Reshaping a nanobody interface against an Alkalibacillus L7Ae family protein

A proline at the entrance to a beta strand marked the site studied here, on a ribosomal L7Ae/L30e/S12e/Gadd45 family protein from Alkalibacillus. Beside that strand ran a helix rich in acidic side chains, and a nanobody was modelled across both. All structures and binding outcomes described here were predicted by computer, and none was measured in an experiment.

Target sequence: MSYEKVVKAQKRLKIGAKQVQKAIKHGEALEVVIATDAERHVTDKIVDVAENHQIPVIEVDSMKELGQASGIDVNAATVAITK

Starting nanobody sequence: QVQLQESGGGLVQAGGSLRLSCAASERTSSIKTMGWFRQGPGKEREFAAAISGRSGKTYYADSVKGRFTISRDNDKNTVYLQMNSLKPDDTAVYYCAATEVYGPLYLANEANVDYWGQGTQVTVSS

Residues were numbered sequentially along each chain, not by an antibody scheme. In the starting binder's CDR2, Ser52 and Ser55 hydrogen bonded to target Glu51, while Arg54 and Lys57 formed salt bridges with nearby acidic residues. In CDR3, Val101 and Tyr106 rested on the target's proline, Pro56, Tyr102 lay along the strand, and Leu105 touched target Gln54. From CDR1, Lys32 paired with target Glu59. Each trial made one change to the best design so far, called the parent.

The first trial changed binder Tyr106 to Trp, and computed binding stayed about the same. Both rings packed against target Pro56. Aromatic faces generally suit proline, and the larger indole found no additional partner, so the tyrosine was retained.

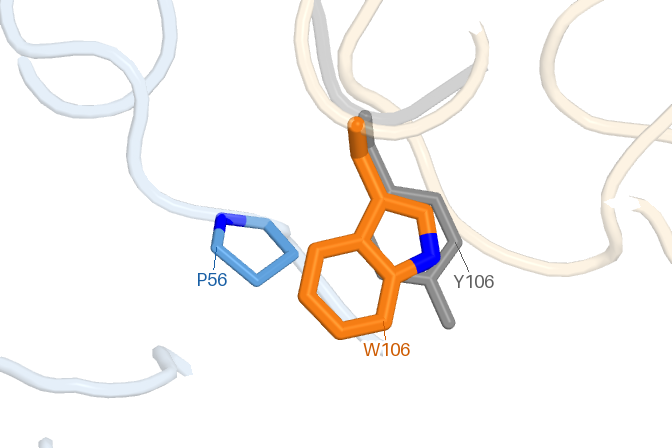
Binder Tyr106 to Trp beside target Pro56, with the old side chain in gray, the new one in orange and the target in blue. Here and below, any dashes link polar atoms that lie close in one sampled model; the text follows the consensus of the predictions, so the two can differ.

Changing binder Ser52 to Val sent computed binding down. The serine had hydrogen bonded to target Glu51, whereas the variant could not be placed reliably on the target. Valine has no hydroxyl to offer a carboxylate, which may explain the loss.

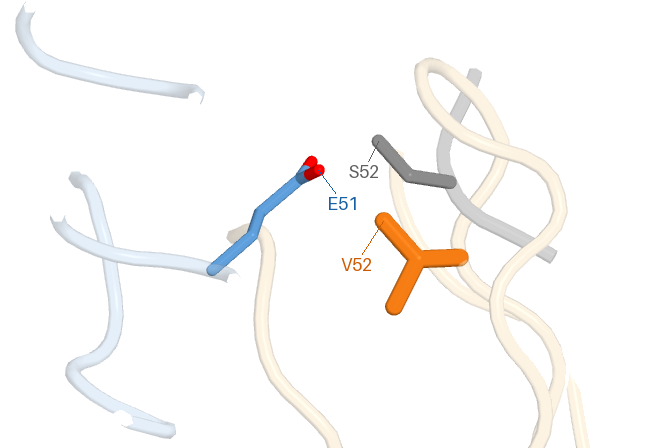
Binder Ser52 to Val, with target Glu51.

Binder Ser52 to Tyr also scored below the parent and gave no dependable model of the complex. Tyrosine has a hydroxyl, but carries it at the far end of a bulky ring. Together, the two trials suggested that target Glu51 was best met here by a small hydrogen bond donor, and Ser52 stayed.

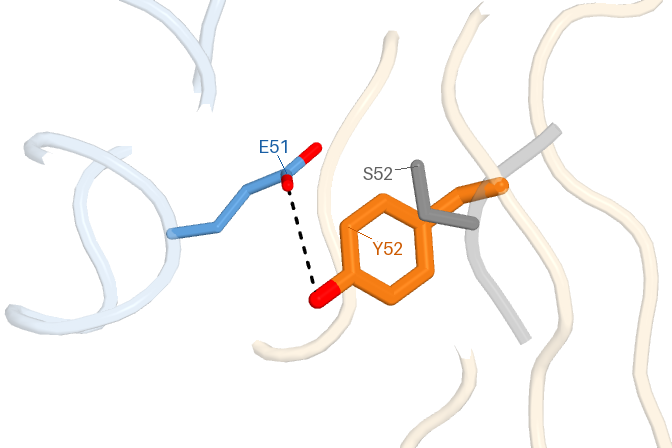
Binder Ser52 to Tyr, with target Glu51.

With binder Gly103 to Asp, computed binding went down. The glycine had only grazed target Glu51, and the position of the variant on the target was uncertain. Crowding or repulsion between the carboxylates could have contributed, and the change was dropped.

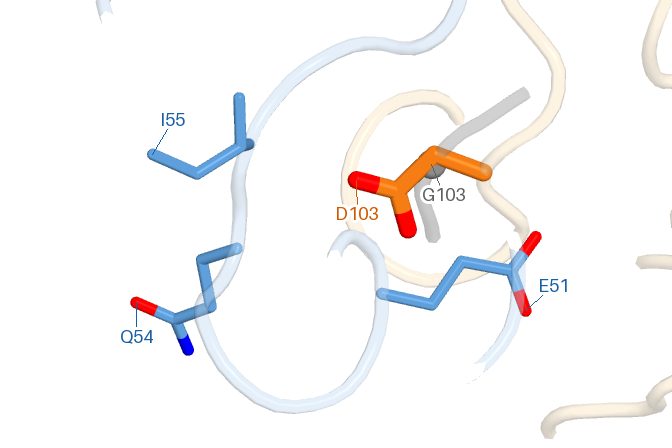
Binder Gly103 to Asp near target Glu51, Gln54 and Ile55.

The change of binder Val101 to Phe scored below the parent and was set aside. Valine had packed against target Pro56, but no convincing bound arrangement emerged with phenylalanine. Since both are hydrophobic, the likelier difficulty was fitting a large ring where a compact side chain had been.

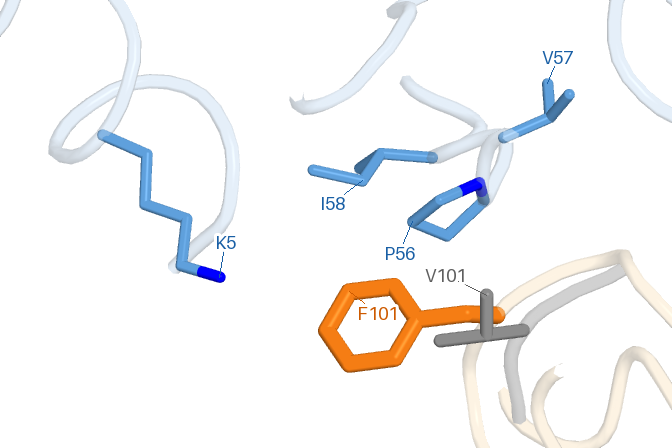
Binder Val101 to Phe among target Lys5, Pro56, Val57 and Ile58.

Binder Leu105 to Gln scored far above the parent and replaced it. Both side chains packed against Gln54 in a target loop. Elsewhere, binder Arg54 gained packing against target Asp44, and binder Lys57 lost its hydrogen bond to target Asn52. An amide plausibly suited the polar Gln54 better than a hydrocarbon did, although these contacts did not explain the size of the gain.

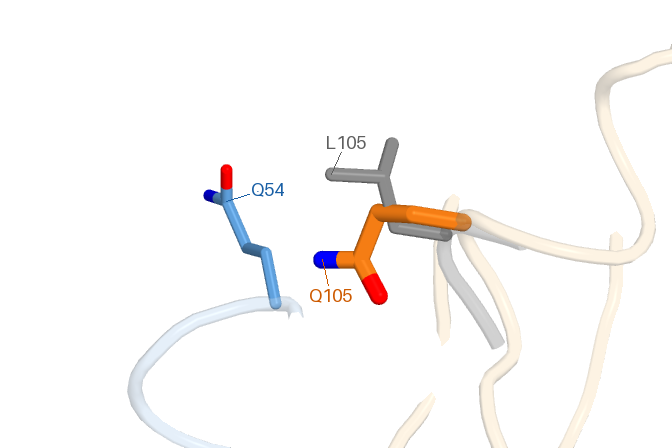
Binder Leu105 to Gln, with target Gln54.

On the parent carrying Gln105, binder Gly103 to Ser brought computed binding down. In place of glycine's faint touch on target Glu51, serine packed against target Pro56. Binder Lys57 recovered its hydrogen bond to target Asn52, but binder Val101 lost contact with target Ile58. Even a small side chain seemed to disturb the seating of CDR3, and glycine was kept.

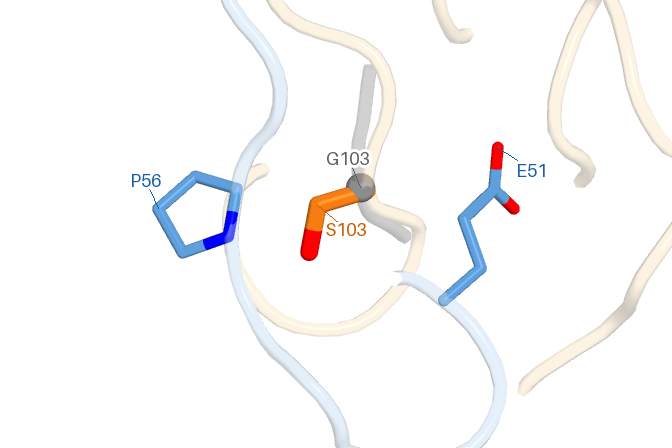
Binder Gly103 to Ser, with target Glu51 and Pro56.

Computed binding went up with binder Gln105 to Asp, and this variant became the parent. Aspartate still packed against target Gln54 and made no new hydrogen bond or salt bridge. The order of leucine, glutamine and aspartate suggested a preference for polarity, but the contacts did not reveal whether aspartate's charge or its shorter length mattered.

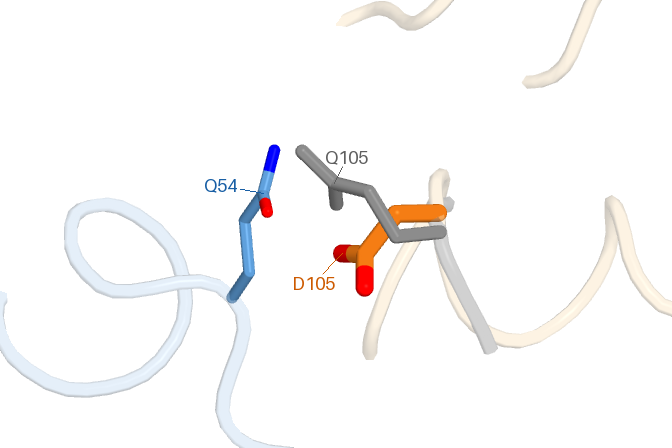
Binder Gln105 to Asp, with target Gln54.

Binder Gly103 to Ser, now tried alongside Asp105, scored far below the parent and was discarded. Serine again reached target Pro56, while packing was lost between binder Arg54 and target Asp44 and between binder Tyr102 and target Val47. The local contact apparently came at the expense of the fit against the helix.

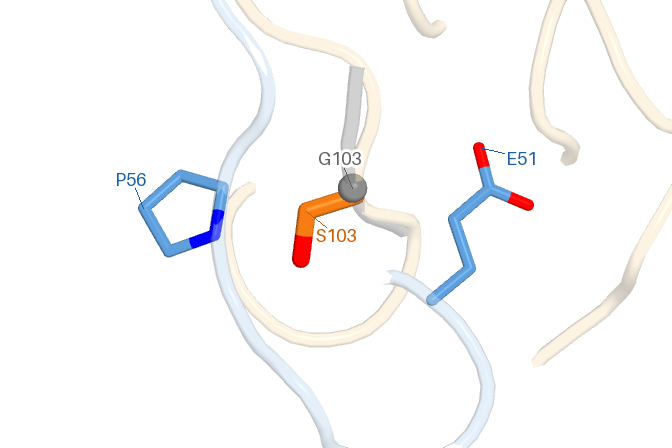
Binder Gly103 to Ser, shown beside target Glu51 and Pro56.

Changing binder Tyr102 to Asn drove computed binding sharply down. Asparagine kept the packing and main-chain hydrogen bond with target Val57 and the hydrogen bond to target Glu59, and it even added a bond to the Val57 backbone. It no longer reached target Val47, however, and binder Arg54 lost its packing on target Asp44. The ring's span from strand to helix was probably worth more than the added polar contact, and tyrosine stayed.

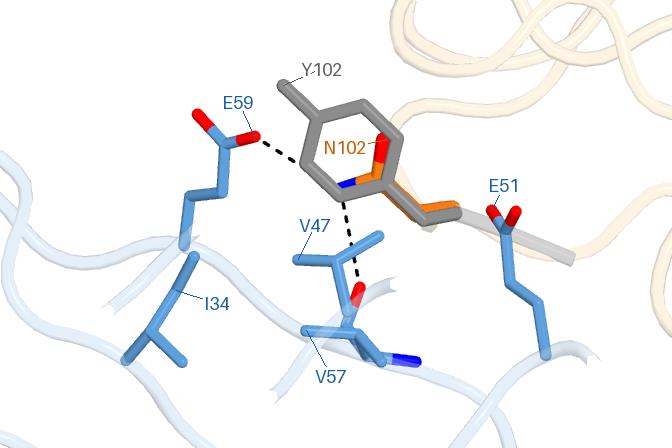
Binder Tyr102 to Asn among target Ile34, Val47, Glu51, Val57 and Glu59.

Binder Lys57 to Arg scored about level with the parent. In this parent, lysine simply lay against target Glu51. Arginine kept that contact, formed a salt bridge and a backbone hydrogen bond with target Asp48, and both packed against and hydrogen bonded to target Asn52. The richer contacts brought no clear benefit, perhaps because surface polar groups give up water to form them. Lysine was retained.

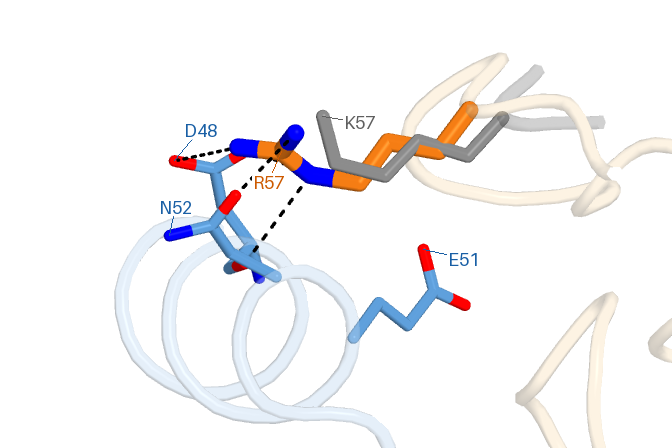
Binder Lys57 to Arg, with target Asp48, Glu51 and Asn52.

With binder Arg54 to His, computed binding went up, and the change was carried forward. Arginine had formed salt bridges with target Asp44 and Glu59, hydrogen bonded to Thr43, and packed against Arg40, Thr43, Asp44 and Val47. It had also held its positive charge close to that of target Arg40. Histidine settled against target Asp44, Val47 and Asp48, hydrogen bonding to Asp48 and to the backbone of Asp44. Relief from repulsion and a compact fit on the helix may have outweighed the lost salt bridges.

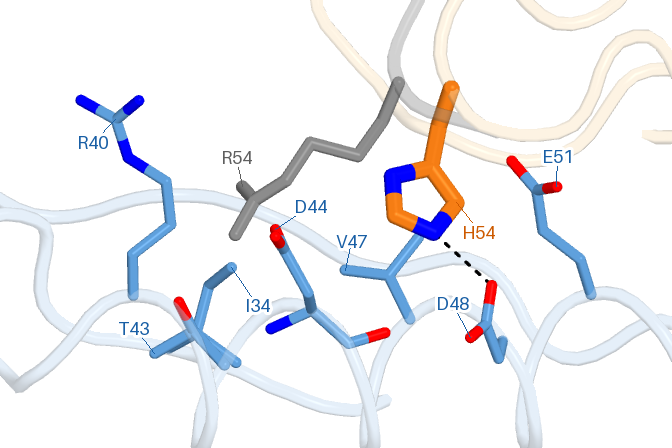
Binder Arg54 to His, with target residues including Arg40, Thr43, Asp44, Val47 and Asp48.

In the His54 parent, binder Gly103 to Ser took computed binding a long way down. Serine once more packed against target Pro56, and binder Val101 lost its contact with target Ile58. Serine had now cost packing elsewhere in every background tried, suggesting that the loop relied on glycine's small size or backbone freedom. The parent was kept.

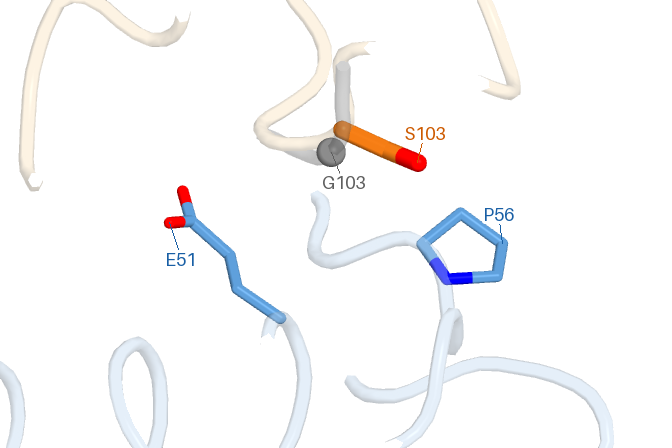
Binder Gly103 to Ser, drawn with target Glu51 and Pro56.

Binder Tyr102 to Gly scored far below the parent and was rejected. Tyrosine had packed against target Val47, Val57 and Glu59, with hydrogen bonds to Glu59 and the Val57 backbone, whereas the glycine variant had no trustworthy placement. As with asparagine, loss of the ring was a likely cause, perhaps compounded by a more flexible loop.

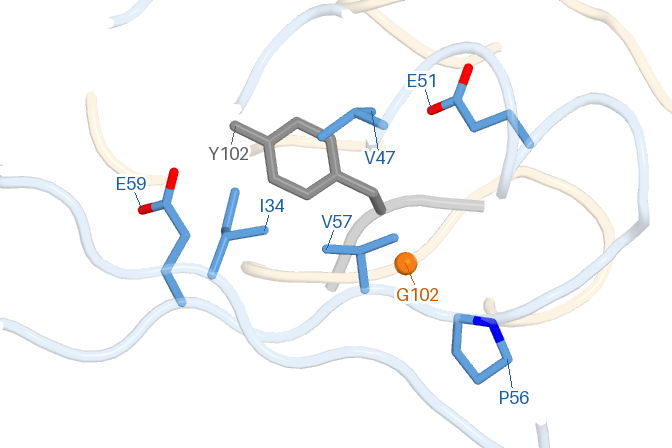
Binder Tyr102 to Gly, laid onto the parent's pose, with target Ile34, Val47, Glu51, Pro56, Val57 and Glu59.

Computed binding hardly moved with binder Ser30 to Arg. Neither residue made lasting contact with the target from this CDR1 position, although binder His54 lost its packing on target Asp48 in the variant. The added positive charge seemed too remote to exploit the acidic site, and serine remained.

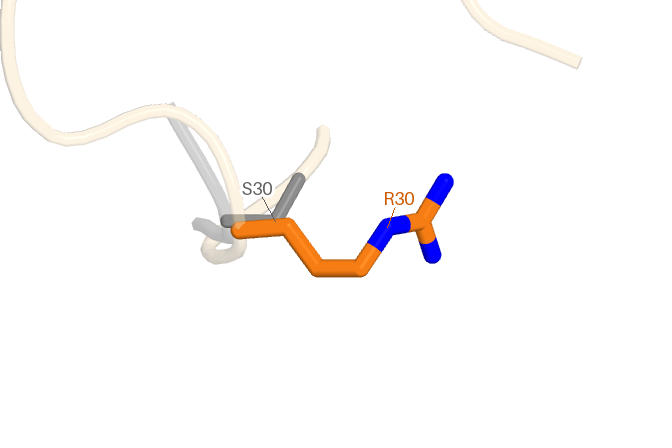
Binder Ser30 to Arg, with no target residue close enough to be drawn.

Binder Glu110 to Pro left computed binding essentially unchanged. This part of CDR3 had no persistent target contact before or after, which probably explained its tolerance of a lost charge and a stiffer backbone. The change was not adopted.

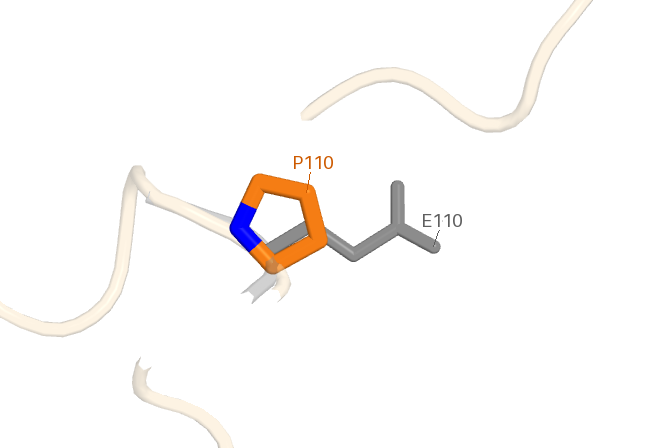
Binder Glu110 to Pro, with no target residue near enough to appear.

The best design therefore combined binder Arg54 to His with Leu105 to Asp, the latter reached by way of glutamine. Its computed binding was far above that of the starting nanobody, and its interface was predicted with confidence.

Final nanobody sequence: QVQLQESGGGLVQAGGSLRLSCAASERTSSIKTMGWFRQGPGKEREFAAAISGHSGKTYYADSVKGRFTISRDNDKNTVYLQMNSLKPDDTAVYYCAATEVYGPDYLANEANVDYWGQGTQVTVSS

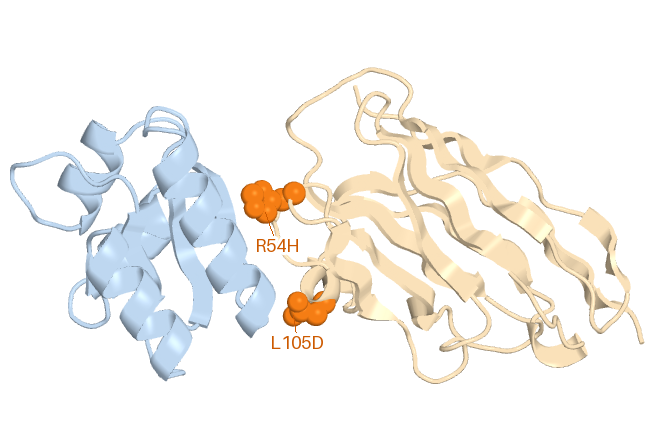
The final complex, with the target in pale blue, the binder in pale orange and the changed side chains, His54 and Asp105, as orange spheres.

Along the target's strand and loop, the predictions favored a binder with an aromatic Tyr102 spanning target Val47, Val57 and Glu59, a compact hydrophobic Val101 against target Pro56 and Ile58, and glycine at 103. Binder position 105 did best with a polar side chain, especially aspartate, beside target Gln54, while either tyrosine or tryptophan served at 106. Along the helix, they favored a small hydrogen bond donor at binder position 52 for target Glu51, and histidine at 54 against target Asp44, Val47 and Asp48, with lysine or arginine acceptable at 57. Binder Ser55 and Lys32 also held polar contacts, with target Glu51 and Glu59 respectively, but were never varied.

The predictions argued against bulk at binder positions 52 and 101, a side chain at 103, removal of the ring at 102, leucine at 105, and a long, positively charged side chain near target Arg40. Added hydrogen bonds and salt bridges did not by themselves raise computed binding, which appeared to depend more on preserving the close packing across helix and strand.